Interviewer: The target is bacterioferritin from Pseudomonadota: MKYVQKTIEFLQLVATNLTANALNHKTMSKIFATQGFGKLADKYAEHATEEFGFVERFQDRILDLDGEIRQEAIPARVVCSDIEDYLAYDLQQSVEGLPIIEEVINAGYLDLTSYDLMKEYYKDEEEDLNWTKSQIDLIKAIGKPNYLTTVL

The starting nanobody, numbered sequentially along the chain, is: QVQLQESGGGLVQAGGSLRLSCAKSGRNYWVQYMGWFRQAPGKEREFVAAISIDGRSTNYADSVKGRFTILRDKGMNTAYLQMNSLEPEDTAVYYCAAMNLRLGDDDELNFWGQGTQVTVSS

In silico complex, binder last:
Amino acid sequence: MKYVQKTIEFLQLVATNLTANALNHKTMSKIFATQGFGKLADKYAEHATEEFGFVERFQDRILDLDGEIRQEAIPARVVCSDIEDYLAYDLQQSVEGLPIIEEVINAGYLDLTSYDLMKEYYKDEEEDLNWTKSQIDLIKAIGKPNYLTTVL
Amino acid sequence: QVQLQESGGGLVQAGGSLRLSCAKSGRNYWVQYMGWFRQAPGKEREFVAAISIDGRSTNYADSVKGRFTILRDKGMNTAYLQMNSLEPEDTAVYYCAAMNLRLGDDDELNFWGQGTQVTVSS
């Protein structure tokens, strides 16, 4: 495959960023649970589990392409107690990441199996972005105290 | 938004040295490398050197190996290109890049500075 090394490097880039995001979501799940917002905690725990699942699939794909997996430096993510602040932060991460994934999907160098994997991941991330945005919009529509009753 | 500002370009005689600096502001977690490209008149922009955010991995174009050294400060906010044994063929506009991939491809995902001119006279 003409672009195998570029594919391996991209898979590693996504795995690294997704690992950091998954850990951040898991951390926030614990914080929201302690605050009494059980549904919110469950949602972020599910996100983290799903995201770690994708990390494993990216790593398996790297190995299938005869690449080497790396553990790279992971920049600290934001930890904060305010759900409205966190939703905005989380939304911004998706806004930064999805165009990168889309560009690579459209670049034409991914082999068929890697292409299908990245499309599946893109779809899942877009669903997460839409969910985050819907929560922000709900806060705007009904106010923060009312919103918080919906995520107990 | 990632923003890059180069400095340190100028005129130098063949055999001389220059040190370029690039200050990065803003944060994007998808940026894993900083590096340098150059573009001579009438030529395509070409990769020169890259360094990872932790400073432990470097990559150089064959044409500059042994003459150029890429360095970074703590936290990867500033990258430096030490250029020694300069030749007239090194004359180009040098662009700082913030990059996603370590392979040093000139692709659409890179963030770019405005460039700084390096001129090597014989």

Designer: Every structure and outcome here is a computed prediction, with no experiment to confirm it.

Interviewer: Should I expect W30L, in the nanobody's CDR1 loop, to boost binding?

Designer: The starting design has no reliable pose, so Trp30 has no contacts I can name. No, expect a decline. The mutant's placement is uncertain too, leaving the drop without a structural explanation.

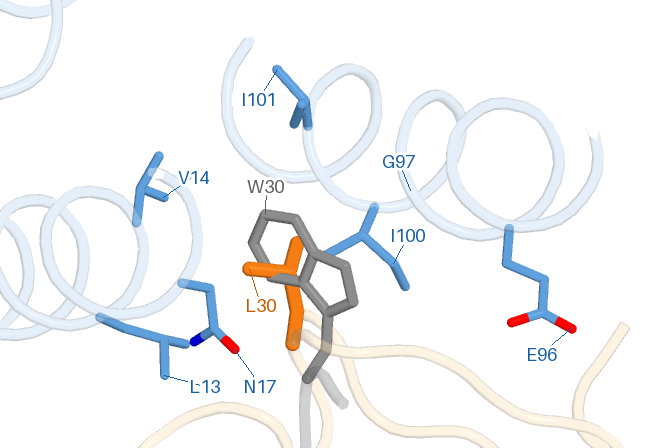
W30L, with the old side chain in gray, the new one in orange and target residues, including Leu13, Val14 and Ile100, in blue. Throughout, dashed lines are the polar contacts of just the one model drawn; the text follows the consensus of the predictions, so the two can differ.

Interviewer: Does W30F, which keeps an aromatic ring, show enhanced affinity over the starting design?

Designer: No, predicted affinity is diminished. Neither design settles on the target, so I can only infer that a smaller ring is not enough here.

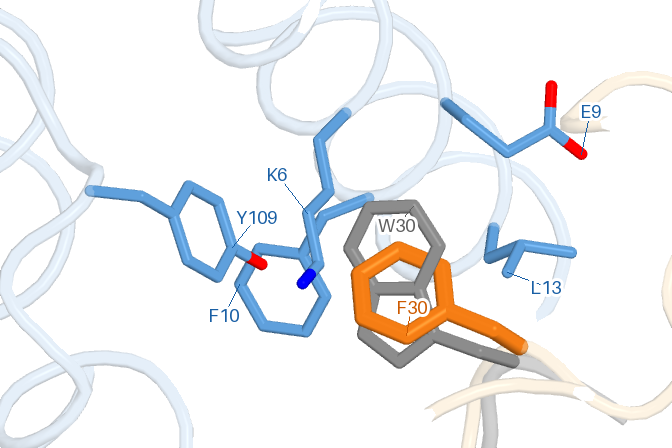
W30F near the target's Phe10 and Leu13, with the old binder laid onto the new pose.

Interviewer: Evaluate how W30T, a small polar replacement, affects this binder.

Designer: It probably underperforms the starting design, again with no dependable pose to interpret. The starting design remains the incumbent, the best so far.

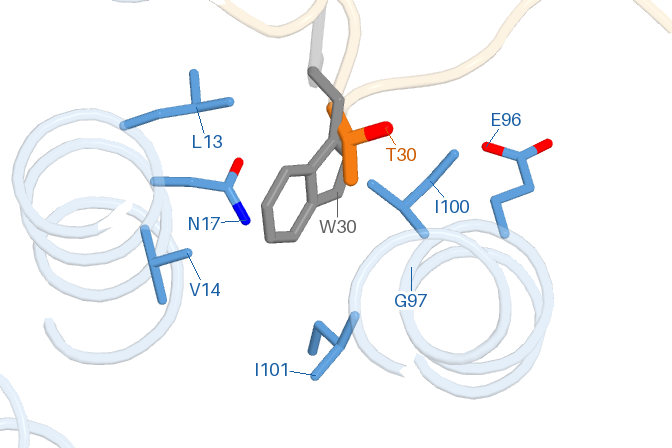
W30T with the target's Leu13, Val14 and Ile100.

Interviewer: In CDR3, Arg102 likewise has no established contacts. Is binding worse or better with R102H?

Designer: Neither; it is predicted to be about unchanged. Histidine gives up length and most of the positive charge, but the pose stays uncertain, and Arg102 is kept.

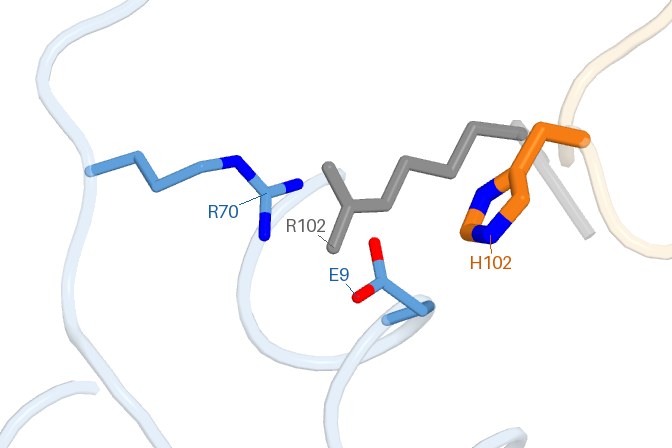
R102H with the target's Glu9 and Arg70.

Interviewer: Back in CDR1, Tyr29 has no defined partner either. What is your verdict on Y29N: a help, a hindrance or neither?

Designer: A help, the prediction says, and a credible pose now emerges. Asn29 rests against the target's Arg77 and hydrogen-bonds to its Gln93. A compact, neutral amide may fit this polar patch more easily than a bulky ring. This mutant becomes the incumbent.

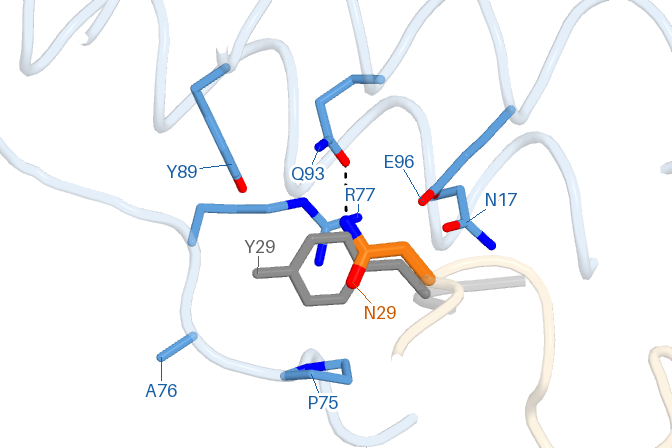
Y29N with the target's Asn17, Arg77, Gln93 and Glu96.

Interviewer: Gln32, also in CDR1, lies against the target's Leu13. Is Q32L bad news for binding?

Designer: No, neither good nor bad in the prediction. Leu32 touches the same residue and finds no other partner, so the extra hydrophobicity apparently has little to work with. Gln32 stays.

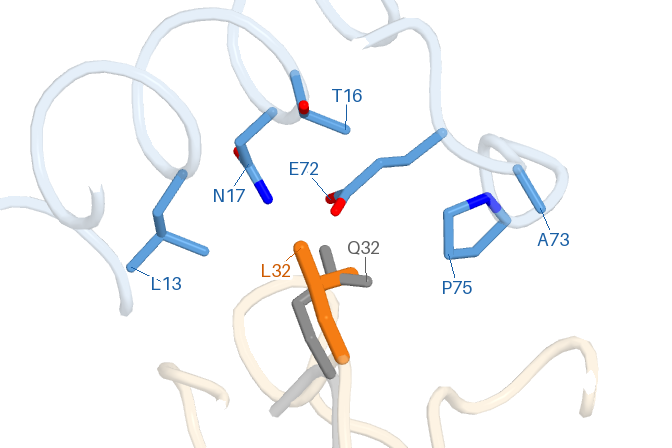
Q32L with the target's Leu13, Thr16 and Asn17.

Interviewer: The binder's Asn100, in CDR3, also touches the target's Leu13. Should I expect N100L to boost binding?

Designer: Yes, a large boost is likely. Leu100 keeps that contact and also reaches the target's Ile100, while the binder's neighboring Leu101 gains a contact with Phe10. These target residues form a hydrophobic patch on the helices. Burying an amide there costs it hydrogen bonds to water, so a nonpolar side chain of similar size is plausibly a much better match. The incumbent now carries Y29N and N100L.

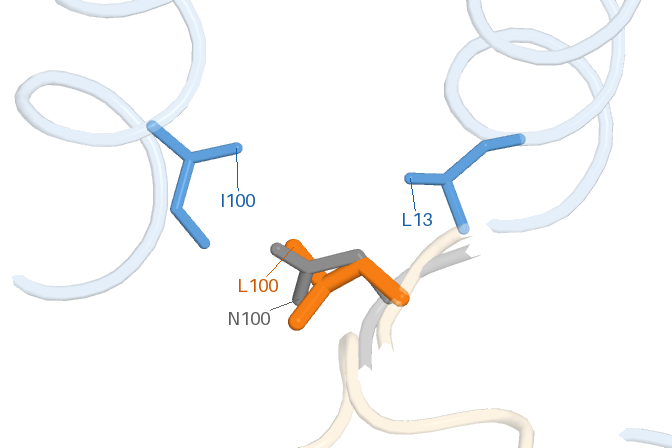
N100L with the target's Leu13 and Ile100.

Interviewer: The binder's Leu101 sits against the target's Lys6, Glu9, Phe10 and Leu13. Does L101W show enhanced affinity over the incumbent?

Designer: No, the computed affinity is diminished. Trp101 reaches the target's Val104 but lets go of Leu13, and the binder's Arg102 stops packing against Glu9. The large ring seems to gain its new contact by unsettling the loop.

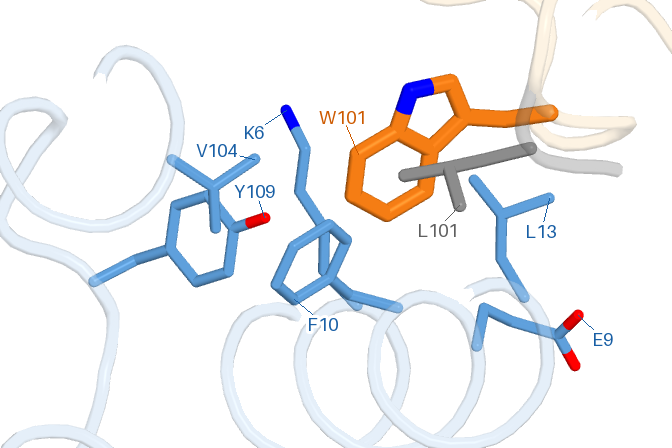
L101W with the target's Lys6, Glu9, Phe10, Leu13 and Val104.

Interviewer: Evaluate L101F, a smaller ring in place of that same leucine.

Designer: It probably underperforms the incumbent. Phe101 holds the target's Glu9, Phe10 and Leu13 but loses Lys6, and the binder's Leu103 comes away from Gln5 and Lys6. Both aromatics cost a neighbor its contacts, which suggests that this spot suits a branched aliphatic shape. Leu101 stays.

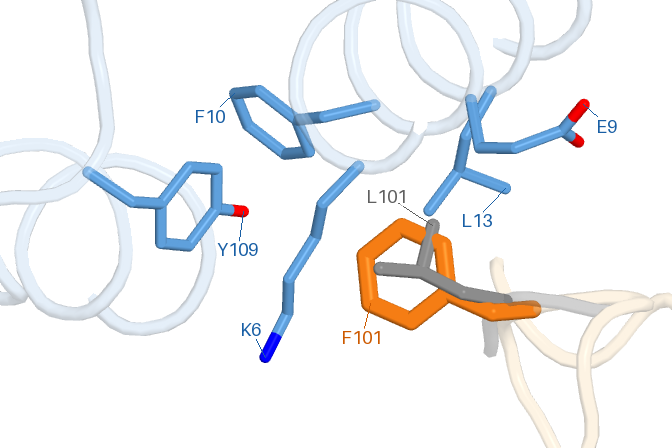
L101F with the target's Lys6, Glu9, Phe10 and Leu13.

Interviewer: Asn28, in CDR1, only grazes the target's Glu96 and Ile100. Is binding worse or better with N28S?

Designer: Neither; the modelled binding is much the same. Ser28 hydrogen-bonds to Glu96, as does the backbone of the binder's Asn29. At the edge of an interface, such bonds may merely replace ones to water. Asn28 is retained.

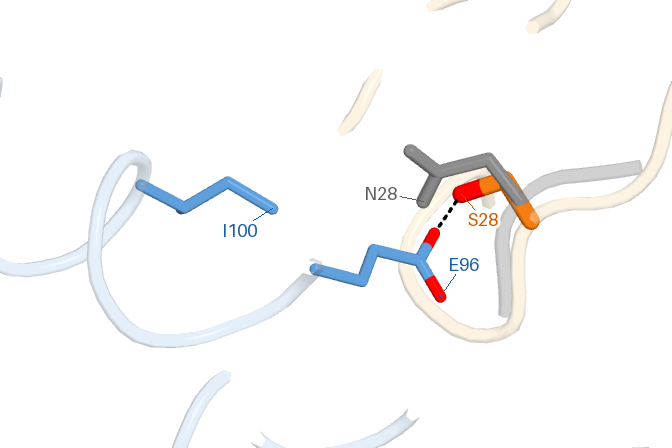
N28S with the target's Glu96 and Ile100.

Interviewer: The binder's Asn29 contacts the target's Arg77 and hydrogen-bonds to Gln93. Would you call N29K a help, a hindrance or neither?

Designer: A hindrance, and a severe one by prediction. Lys29 still hydrogen-bonds to Gln93, but it brings a positive charge close to Arg77. Farther off, the binder's Asp105 loses its salt bridge to the target's Lys6. I suspect that both the repulsion and the longer side chain count against it, so Asn29 remains.

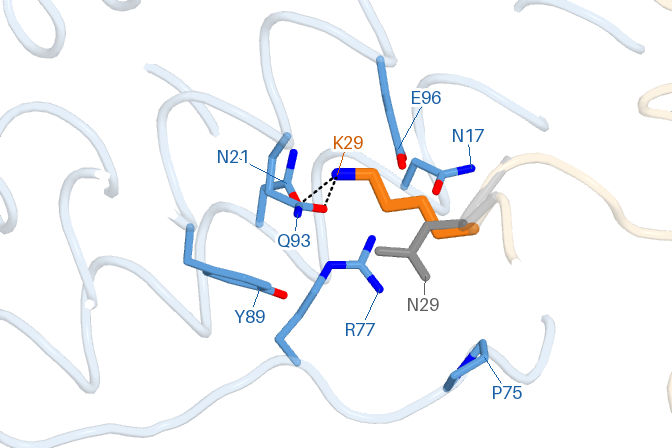
N29K with the target's Arg77, Gln93 and Glu96.

Interviewer: In the incumbent, Trp30 nestles among the target's Leu13, Val14, Asn17, Gly97, Ile100 and Ile101. Is W30L bad news in this setting?

Designer: Yes, the prediction is very bad news. Leu30 keeps only Leu13, Asn17 and Ile100, losing Val14, Gly97 and Ile101. Glycine has no side chain, so Gly97 probably leaves a hollow between the helices that tryptophan's broad ring system fills. Leucine is hydrophobic but seems too small for the job.

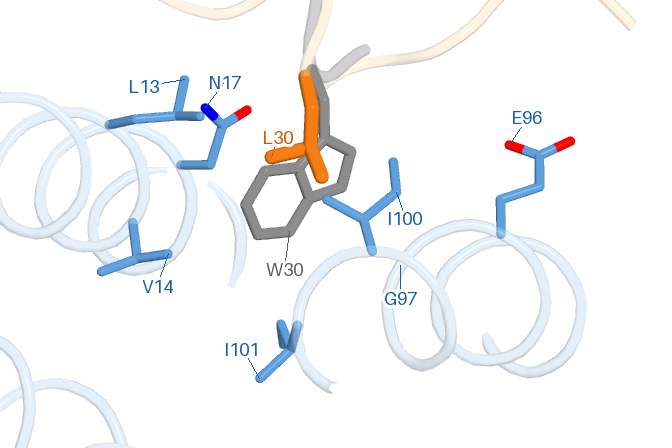
W30L with the target's Leu13, Val14, Asn17, Gly97, Ile100 and Ile101.

Interviewer: Asp105, in CDR3, forms a salt bridge with the target's Lys6. Should I expect D105Y to boost binding?

Designer: Yes, a boost is likely. Tyr105 packs against Lys6 instead. The binder's Leu103 loses its contact with that lysine, while the backbone of Asn29 gains a hydrogen bond to the target's Glu96. An exposed salt bridge is often worth little, and a ring lying along lysine's hydrocarbon stem may offer more, though the shift in CDR1 could also contribute. D105Y joins Y29N and N100L in the incumbent.

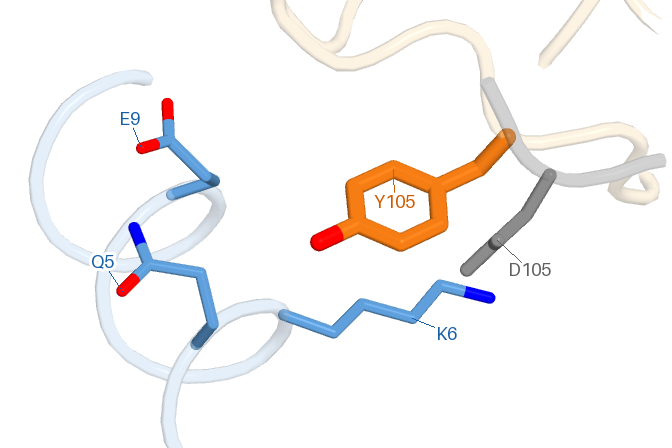
D105Y with the target's Gln5, Lys6 and Glu9.

Interviewer: The binder's Trp30 now touches the target's Glu96 as well as its earlier partners. Does W30T show enhanced affinity over this incumbent?

Designer: No, predicted affinity is sharply diminished, and the mutant can no longer be placed with confidence. Threonine presumably leaves most of the hollow empty, which suggests that the tryptophan anchors the whole pose.

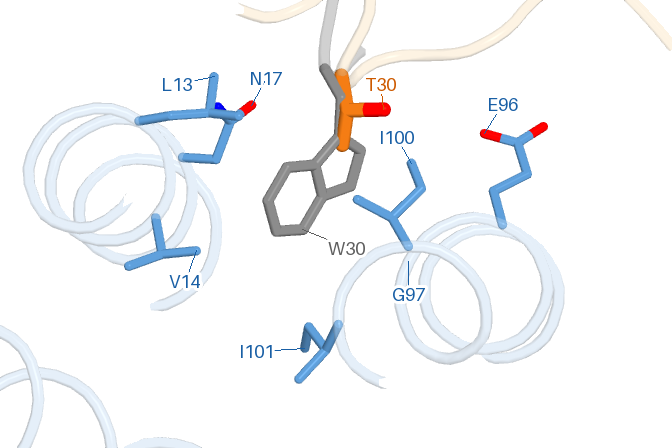
W30T with the target's Leu13, Val14, Glu96, Gly97 and Ile101.

Interviewer: Evaluate W30Y, which offers that same hollow a ring and a hydroxyl.

Designer: It probably underperforms the incumbent by a wide margin. Tyr30 hydrogen-bonds to the target's Asn17 and still touches Leu13, Gly97 and Ile100, but loses Val14, Glu96 and Ile101. The binder's Asn28 and Asn29 also release Glu96, and its Leu109 leaves the target's Ile100. A new hydrogen bond apparently cannot repay the lost packing. Every replacement tried here is smaller than tryptophan and fares worse, so Trp30 stays.

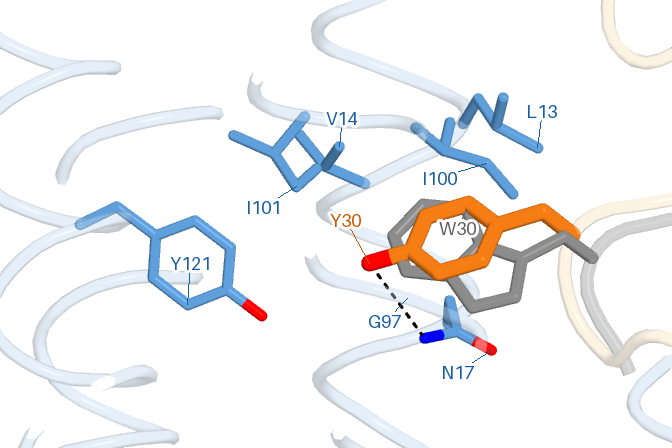
W30Y with the target's Leu13, Val14, Asn17, Gly97 and Ile100.

Interviewer: Ile53, in CDR2, leans on Pro75 in a target loop. Is binding worse or better with I53L?

Designer: Neither; expect it to be roughly unchanged. Leu53 makes no consistent contact with the target, so the touch on Pro75 probably contributes little. The incumbent keeps Ile53.

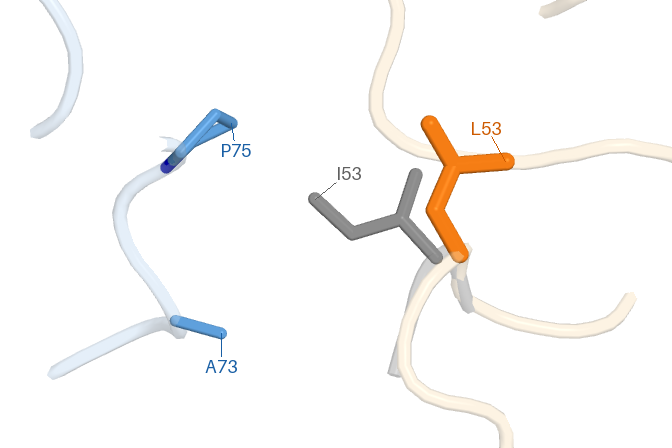
I53L with the target's Ala73 and Pro75.

Interviewer: The binder's Asn29 now has backbone hydrogen bonds to the target's Asn17 and Glu96, besides its contacts with Arg77 and Gln93. What is your verdict on N29R?

Designer: A predicted hindrance. Arg29 forms a salt bridge with Glu96 and keeps Arg77 and Gln93, but the backbone hydrogen bonds disappear. The binder's Asn28 and Trp30 lose Glu96, and Trp30 also loses the target's Ile101. Tyrosine, lysine and arginine all trail asparagine here, so a larger side chain may keep CDR1 from seating closely. The incumbent stands.

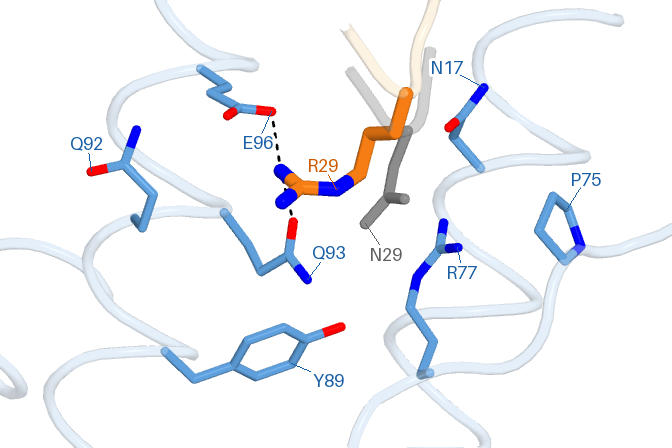
N29R with the target's Asn17, Arg77, Gln93 and Glu96.

Interviewer: Which design is best overall?

Designer: The one with Y29N, N100L and D105Y, which has a confidently modelled interface and is predicted to bind far better than the start.

Its sequence is: QVQLQESGGGLVQAGGSLRLSCAKSGRNNWVQYMGWFRQAPGKEREFVAAISIDGRSTNYADSVKGRFTILRDKGMNTAYLQMNSLEPEDTAVYYCAAMLLRLGYDDELNFWGQGTQVTVSS

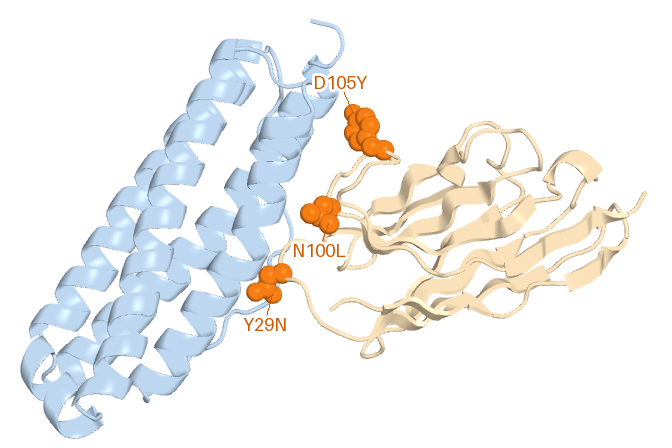
The whole final complex, with the target in pale blue, the binder in pale orange and the side chains that differ from the start as orange spheres.

Interviewer: What does this target want from a binder?

Designer: The predictions favor covering the hydrophobic patch around the target's Phe10, Leu13, Val14, Gly97, Ile100 and Ile101. The binder does that with tryptophan at position 30 and leucines at 100 and 101. At the rim, they favor a compact, neutral asparagine at binder position 29, beside the target's Arg77 and Gln93, and tyrosine over aspartate at 105, against Lys6. The swaps tried at binder positions 28, 32 and 53 make little difference, and the one at 102 comes without a reliable pose to judge it by.

They disfavor a smaller residue at 30, a polar amide at 100, aromatic rings at 101, and bulky or positively charged side chains at 29. In these models, an added hydrogen bond or salt bridge does not make up for disturbing the hydrophobic fit.